# Reading a nanobody interface, swap by swap

The target is a VOC domain-containing protein from Actinomycetota.

Target sequence: MTVQHVLAVVPVSDLENAREWYSRLFDRDPDNNPMPTLVEWQVLAGAWVQVFVDPERAGYAQVNLAVDDLDAAVADVAGRGVEVGETADANKGVRLAPIADPDGNVITLIGGFRPVYDEGR

Starting nanobody, numbered sequentially along the chain: QVQLVESGGGLVQAGGSLRLSCAASGFSVRYYRMAWYRQAPGKEREWVAAIKVNGDITKYADSVKGRFTISRDNAKNTVYLQMNSLKPEDTAVYYCYVYGIDDYWGQGTQVTVSA

Here is the predicted structure of the unmutated complex.
Amino acid sequence: MTVQHVLAVVPVSDLENAREWYSRLFDRDPDNNPMPTLVEWQVLAGAWVQVFVDPERAGYAQVNLAVDDLDAAVADVAGRGVEVGETADANKGVRLAPIADPDGNVITLIGGFRPVYDEGR
Amino acid sequence: QVQLVESGGGLVQAGGSLRLSCAASGFSVRYYRMAWYRQAPGKEREWVAAIKVNGDITKYADSVKGRFTISRDNAKNTVYLQMNSLKPEDTAVYYCYVYGIDDYWGQGTQVTVSA
């Protein structure tokens, strides 16, 4: 199996409300609208966030987005009218800024993420 | 700094009730899955109950199902464990836990159930 893309599915109750909200989060319109019930953004090469109408599952998704400068990212997102929760300090310098969409799906901005951590530290 | 402070433990007779509280600081309980664990003397820490981020979805260990209820109050940043029909085997130190930040444990609160 050779994976070409990773797509995170975020179930929502209302496409137009969610489209508007995620366009503020990402500061741009969706990159694709492949179905009447689905819009999507490419957040980096090979990685996508799909916003899909599924009222029974709306609000149950959690997606983490690791960013270079968490404080700047939080300020940018808040400046676009998106409420950002209190930043939590995890061990080893990782920081977590959670965001709830209108259905209660949680998008967490992560600062200090590393692909490799020291053993036992 | 993440902190979890458990309270509300005490001595109670079998069949009695207690309500435990977990005051959280350094994060908002609204955004995280929360749980209660307990540890009896000489035993490993065991999971008791959990509450999911969205809605009132709760899960319980079989040994407490129907007797214990986990809940949260986001405005007070507090998680609760209502314990009813207590048995001597419920005697333990009870710990609140948050998932998705790091492996942090508070001091816990002692619950002692006498026969």

Every structure and every binding outcome described here is a computer prediction, not a laboratory measurement.

## D56->T and I101->W

How does this pair of swaps alter the predicted interaction between nanobody and target?

Result: The predicted interaction is diminished, and the baseline stays as it was. I101, in CDR3, rests against the target's A90 and L96, while D56, in CDR2, has no steady contact. With both swaps in place the model cannot settle on a reliable arrangement, so no new contacts can be read. Size is a possible reason: tryptophan is much larger than isoleucine and may not fit this setting as it stands.

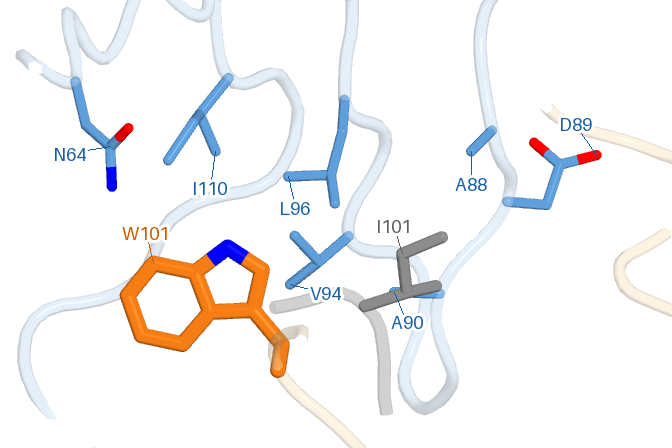
I101->W laid onto the earlier design's pose, with target residues including A90, V94, L96 and I110; old side chain gray, new one orange, target blue. These views use one predicted model apiece and draw its polar contacts as dashes; the text goes by what most predictions agree on, which may be fewer bonds.

## F27->L and I101->W

Does predicted binding survive this pair intact?

Result: No, it is predicted to weaken, and the baseline is kept. F27, in CDR1, only grazes the target's E86 and A88, while I101 again covers A90 and L96. Once more the model offers no dependable placement for the new side chains. W101 has now failed beside two different partners, but neither round tests it alone.

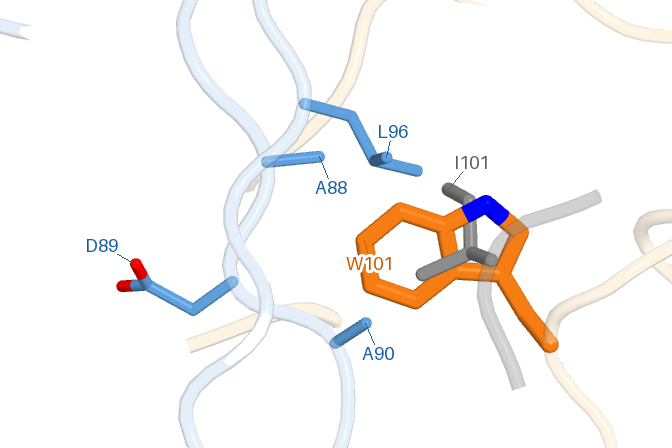
I101->W laid onto the earlier design's pose, near target residues A88, D89, A90 and L96.

## I101->Q and D102->V

What is the expected affinity change for this double variant?

Result: A decrease, so the baseline does not move. Both residues sit in CDR3. I101 covers A90 and L96, and D102 hydrogen-bonds to the side chain and backbone of the target's N91. The variant's pose is too uncertain to read. A plausible reason is mismatched polarity: glutamine brings a polar group to a greasy patch, and valine cannot hydrogen-bond through its side chain to N91.

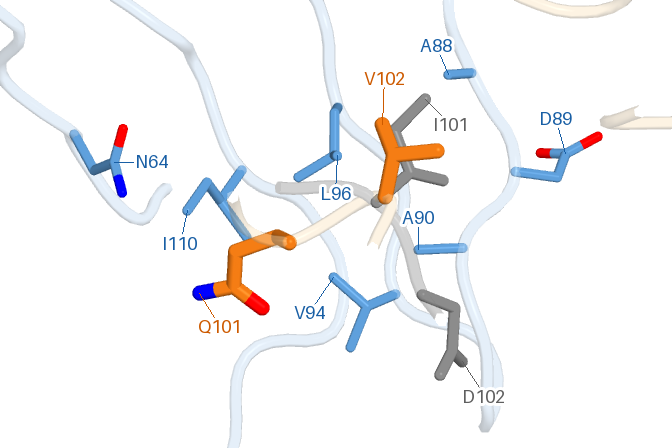
I101->Q and D102->V, with target residues including A90, V94, L96 and I110.

## G100->L and I101->W

How do these neighboring CDR3 swaps alter the predicted interaction?

Result: It is enhanced, and this design becomes the new baseline. G100 hardly meets the target's L96, but L100 covers it. I101 leaves A90 and L96, and W101 reaches V94, I110 and F113 instead. Nearby, Y104 gains a hydrogen bond to N91's backbone as D102 loses its own. The likely gain is more greasy surface buried against a greasy patch. L100 may be what lets W101 settle, but no round separates the two.

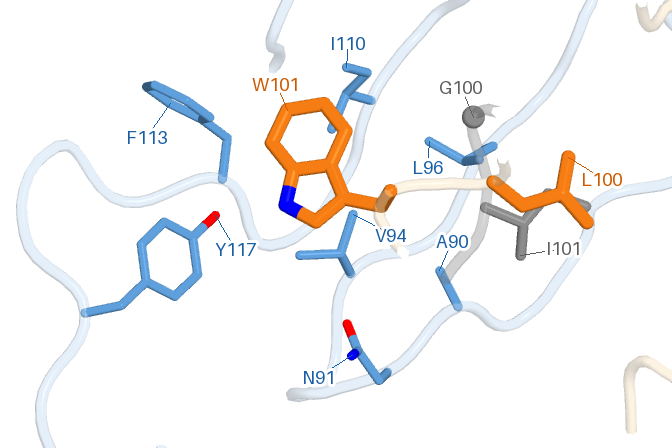
G100->L and I101->W, with target residues including A90, V94, L96, I110 and F113.

## V53->W and I57->M

Does predicted binding survive these two CDR2 swaps intact?

Result: Yes, and it is predicted to improve; the baseline now carries W53 and M57. V53 touches only the target's V106. W53 keeps that contact, adds Q62, and hydrogen-bonds through its side chain to the backbones of G59 and G104. Residue 57 rests on Y60 before and after. The new contacts point to W53, probably because tryptophan pairs a broad surface with a polar N–H, though M57 is not tested separately.

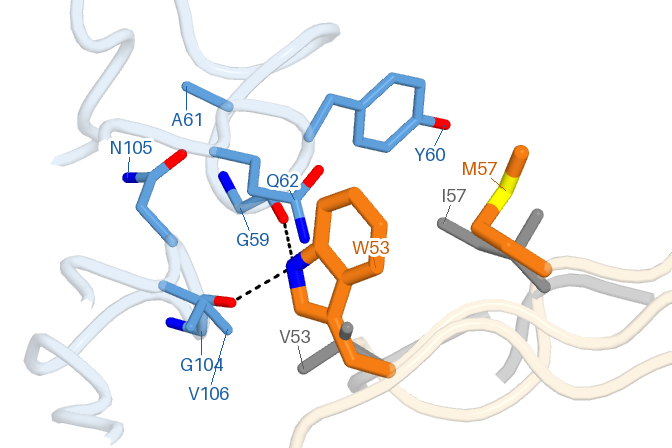
V53->W and I57->M, with target residues including G59, Y60, Q62, G104 and V106.

## W101->T and D102->S

What is the expected affinity change when these two CDR3 residues shrink?

Result: A large decrease, and the baseline is retained. W101 lies against V94, I110 and F113 and hydrogen-bonds to the target's Y117; D102 hydrogen-bonds to N91. The model finds no trustworthy position for T101 or S102. Threonine is probably too small to cover tryptophan's greasy footprint. Serine can still hydrogen-bond, but it is shorter and uncharged, and its share of the loss is unknown.

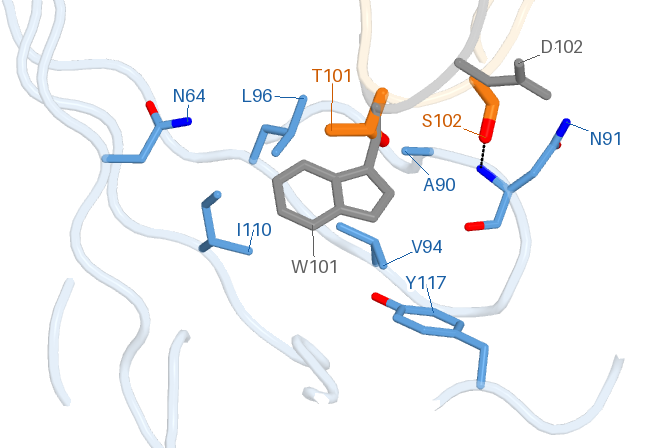
W101->T and D102->S, with target residues including N91, V94, I110 and Y117.

## Y31->L and Y32->Q

How does changing both CDR1 tyrosines alter the predicted interaction?

Result: It is greatly diminished, and the baseline holds. Y31 covers the target's G85, P98 and A100, and Y32 leans on P98. The modelled pose of the variant is unreliable. Both swaps remove an aromatic ring, a shape that suits proline well, so that loss is a reasonable suspect at either position.

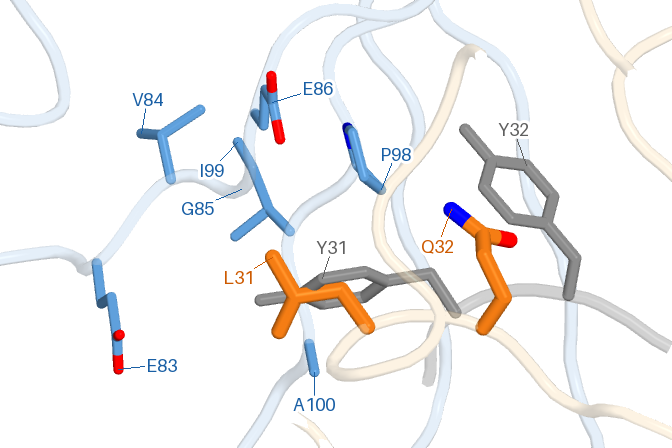
Y31->L and Y32->Q, with target residues including G85, P98, I99 and A100.

## Y31->L and Y32->F

Does predicted binding survive when residue 32 keeps its ring?

Result: No, it is predicted to weaken greatly, so the baseline is unchanged. The starting contacts are those of the previous round: Y31 on G85, P98 and A100, and Y32 on P98. Again no firm pose emerges. F32 retains the aromatic ring and loses only the hydroxyl, which makes Y31->L the likelier culprit. That remains an inference, since L31 is present in both failures.

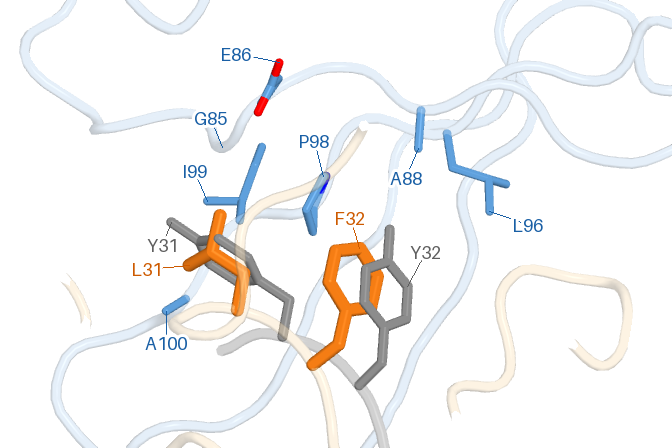
Y31->L and Y32->F, with target residues including G85, P98, I99 and A100.

## Y31->I and W53->L

What is the expected affinity change for this variant, which alters CDR1 and CDR2 together?

Result: A large decrease, and the baseline stays put. Y31 has its contacts with G85, P98 and A100. W53 touches Q62 and V106 and hydrogen-bonds to the backbones of G59 and G104. The prediction gives no settled replacement for either set. Both swaps trade an aromatic side chain for a smaller aliphatic one, a likely cost at both sites, but their shares cannot be divided.

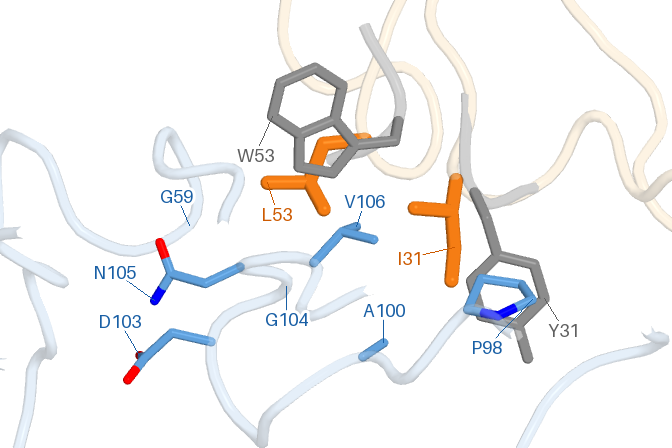
Y31->I and W53->L laid onto the earlier design's pose, with target residues including P98, A100, G104 and V106.

## F27->G and D102->K

How does this pair alter the predicted interaction?

Result: It is greatly diminished, and the baseline is kept. F27 merely skims E86 and A88, whereas D102 packs against N91 and hydrogen-bonds to it. Neither new residue can be placed with confidence. The contacts make D102->K the stronger suspect, perhaps because lysine reverses the charge and is much longer, but they cannot clear F27->G.

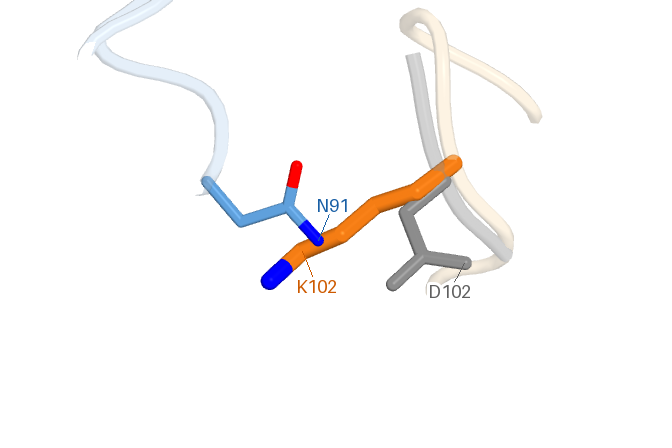
D102->K laid onto the earlier design's pose, beside target residue N91.

## W53->Y and L100->Q

Does predicted binding survive a smaller aromatic at 53 and a polar residue at 100?

Result: No, it is predicted to weaken greatly, and the baseline remains. W53 holds Q62, V106 and the backbones of G59 and G104, while L100 covers L96. The model reaches no confident arrangement with Y53 and Q100. Tyrosine keeps a ring but is smaller than tryptophan, and glutamine is a poor match for leucine's greasy neighbor. Either could be responsible.

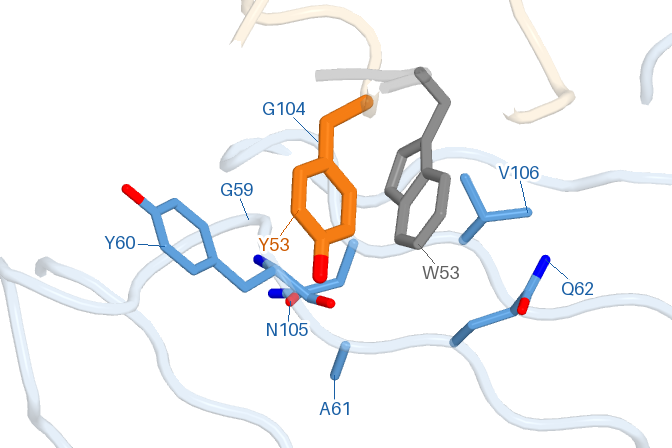
W53->Y laid onto the earlier design's pose, with target residues including G59, Q62, G104 and V106.

## R33->E and D56->T

What is the expected affinity change for two swaps at positions without steady target contacts?

Result: An increase, so E33 and T56 join the baseline. R33, in CDR1, has no steady contact before or after its swap. D56, in CDR2, has none either, and T56 only brushes the target's Y60. Meanwhile N54 loses its contact with G59, including a hydrogen bond to that residue's backbone. These contacts do not explain the predicted gain, and the two swaps cannot be told apart.

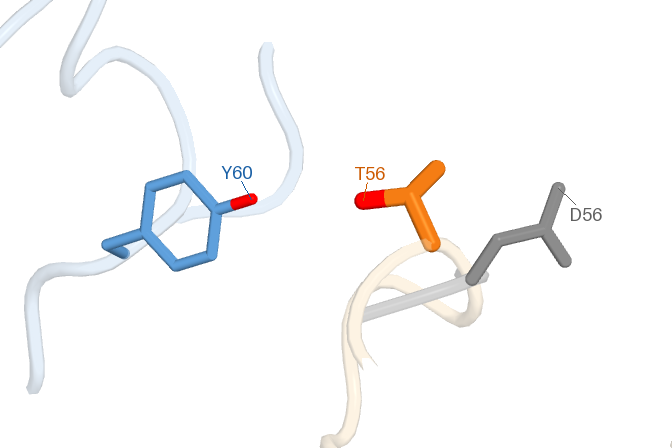
D56->T, beside target residue Y60.

## F27->K and W53->T

How does this pair alter the predicted interaction?

Result: It is greatly diminished, and the baseline does not change. F27 still only grazes E86 and A88. W53 now lies on Y60, Q62 and V106 and keeps its hydrogen bonds to the backbones of G59 and G104. No reliable pose is found for the variant. Threonine is far smaller than tryptophan, so lost coverage at 53 is a likely cause, with any effect of K27 unresolved.

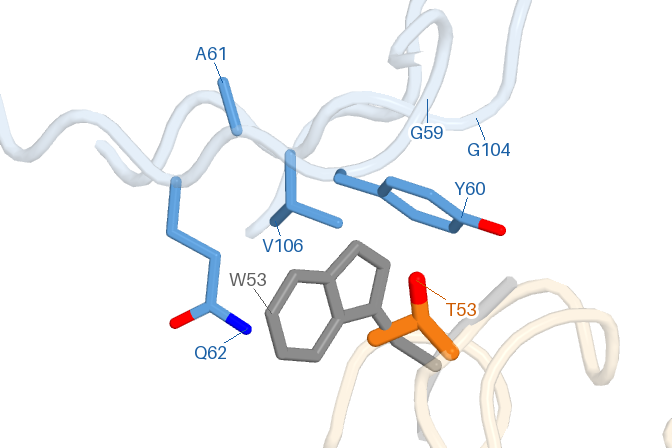
F27->K is paired here with W53->T, which is shown with target residues including G59, Y60, Q62 and V106.

## G26->R and L100->W

Does predicted binding survive two much larger side chains?

Result: No, it is predicted to weaken greatly, and the baseline stands. This time the new contacts are visible. R26, in CDR1, lightly touches E86, T87 and A88, just as G26 does. W100 keeps L96 and adds I110, but W101 loses both V94 and I110, and the binder's R30 loses its salt bridge with the target's E83. Crowding between two adjacent tryptophans is a plausible reason.

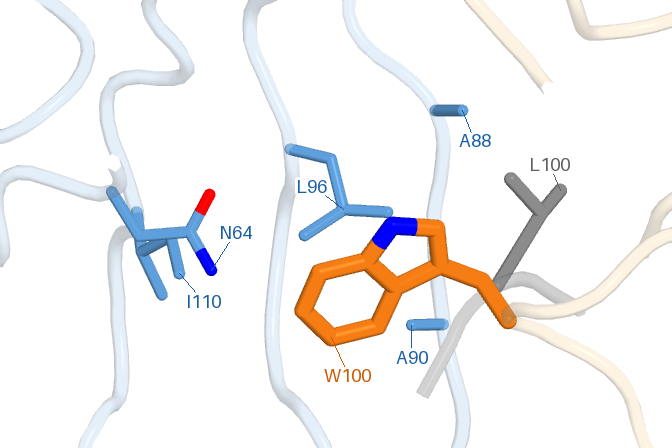
L100->W, with target residues including A90, L96 and I110.

## S28->T and W101->P

What is the expected affinity change for this CDR1 and CDR3 pair?

Result: A large decrease, so the baseline is unaltered. T28 turns a light touch on E86 into a hydrogen bond, and Y104 gains one to N91. Against that, P101 covers V94 and L96 but gives up I110 and F113, and R30 loses its salt bridge with E83. Proline's smaller surface probably cannot replace tryptophan's, and the added hydrogen bonds do not make up the predicted loss.

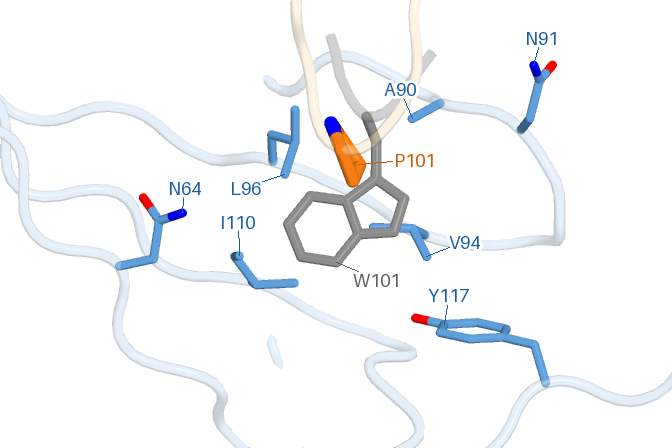
W101->P, with target residues including N91, V94, L96, I110 and Y117.

## F27->L and Y104->F

How does this pair alter the predicted interaction?

Result: It is enhanced, and L27 and F104 enter the baseline. L27 grazes E86 and A88 much as F27 does. Y104 gives up its hydrogen bond to N91's backbone, and F104 only skims that residue. L100 shifts from L96 to A90 and forms backbone hydrogen bonds with N91, while D102 loses a hydrogen bond there and R30 loses its salt bridge with E83. The new backbone bonds may offset those losses, but neither swap can claim the credit.

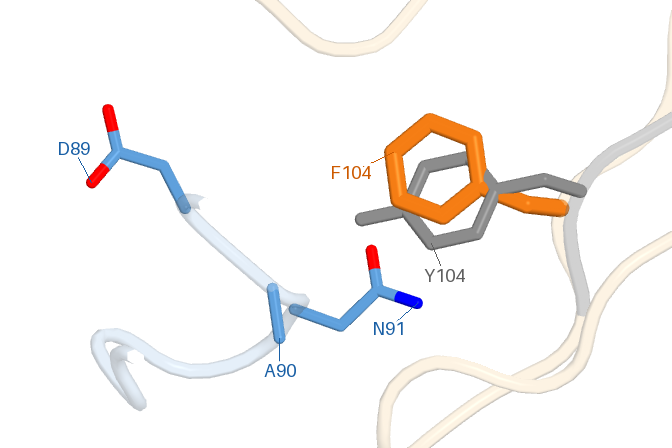
Y104->F, with target residues D89, A90 and N91.

## G55->P and Y99->D

Does predicted binding survive these swaps, one in CDR2 and one in CDR3, intact?

Result: Yes, roughly intact; with no clear predicted gain, the baseline is not replaced. Neither position has a steady target contact, before or after. Around them, W53 gains A61 but loses its hydrogen bond to G104's backbone, L100 picks up L96, and W101 trades F113 for N91. These mixed shifts fit a result that hardly moves.

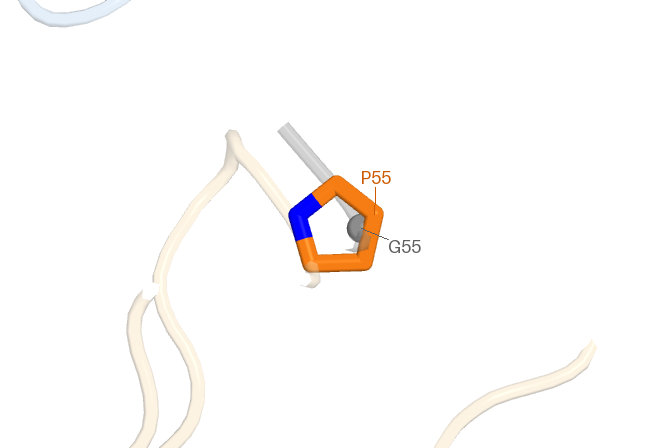
G55->P, with no target residue close enough to be drawn.

## W101->M and F104->T

What is the expected affinity change for this CDR3 pair?

Result: A large decrease, and the baseline is kept. W101 covers V94, L96, I110 and F113; M101 reaches only A90. L100 returns to L96 but loses A90 and its backbone hydrogen bonds with N91. Residue 104 skims N91 either way. Methionine is greasy but lacks tryptophan's broad aromatic surface, a likely reason for the loss, though T104 may contribute.

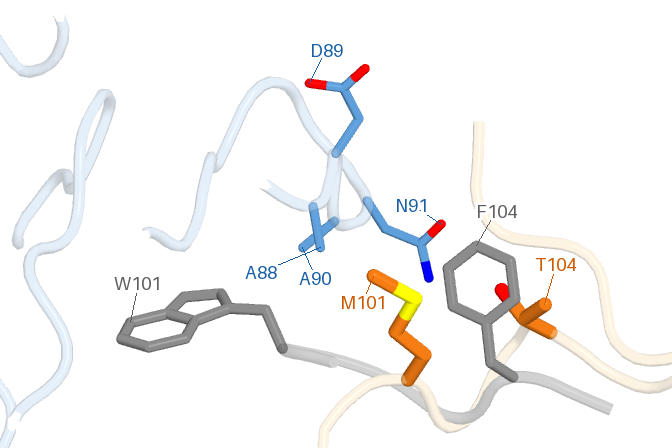
W101->M and F104->T, with the old binder laid onto the new pose and target residues A88, D89, A90 and N91.

## Y31->K and F104->W

How does this pair alter the predicted interaction?

Result: It is greatly diminished, so the baseline stays. Y31 covers G85, P98, I99 and A100, while F104 lightly touches N91. The model cannot place K31 or W104 dependably. Lysine swaps an aromatic ring for a flexible charged chain, a likely poor match for this mostly nonpolar surface. The larger W104 may also hurt.

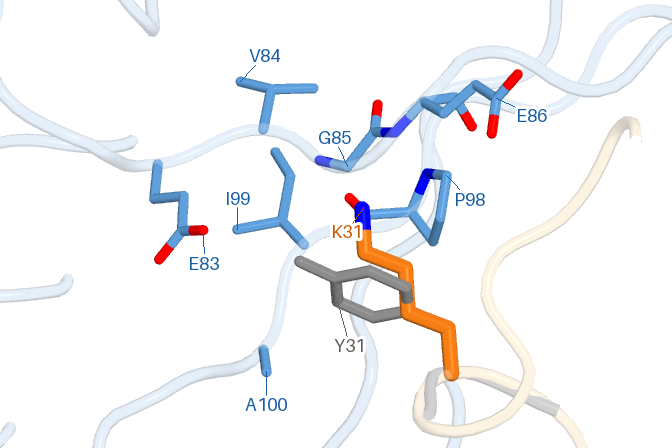
Y31->K laid onto the earlier design's pose, with target residues including G85, P98, I99 and A100.

## The design that comes out on top

The best design overall is the baseline set by F27->L with Y104->F, which also carries W53, M57, L100, W101, E33 and T56. It is predicted to bind far better than the starting nanobody, with a confidently modelled interface.

Final sequence: QVQLVESGGGLVQAGGSLRLSCAASGLSVRYYEMAWYRQAPGKEREWVAAIKWNGTMTKYADSVKGRFTISRDNAKNTVYLQMNSLKPEDTAVYYCYVYLWDDFWGQGTQVTVSA

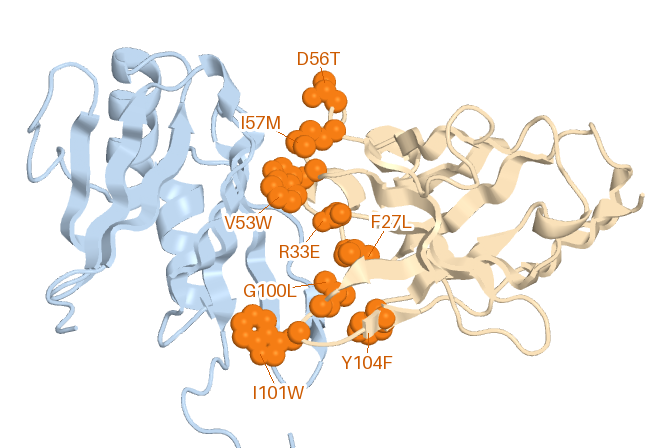
The whole final complex, target pale blue and binder pale orange, with side chains that differ from the start as orange spheres.

## What this target wants from a binder

The predictions favor an interface carried by three regions. In CDR1, they favor an aromatic tyrosine at 31, facing G85, P98, I99 and A100. Leucine, isoleucine and lysine all accompany large predicted losses there, though always with a second swap. Y32 also rests on P98, but its own importance is unresolved.

In CDR2, tryptophan at 53 is favored for its broad surface and its side-chain hydrogen bonds to the backbones of G59 and G104. Leucine, tyrosine and threonine all appear in much weaker predicted variants. M57 works beside W53, though its separate value is unknown.

In CDR3, the greasy patch formed by V94, L96, I110 and F113 favors a large aromatic at 101. Context matters: W101 fails twice beside G100 and succeeds beside L100. A greasy, mid-sized residue suits 100, where glutamine and tryptophan both sit in losing pairs. Keeping D102 near N91 looks prudent, since valine, serine and lysine all coincide with losses. At 104, phenylalanine is in the best design, while threonine and tryptophan are not supported.

What to avoid, then, is shrinking or adding polarity at 31, 53 and 101, or crowding 100. Contact counting also has limits: R33->E and D56->T arrive with a predicted gain that their contacts do not explain, and the best design lacks the R30 salt bridge with E83. Every swap was tested as part of a pair, so single-swap tests would be the natural way to firm up these lessons.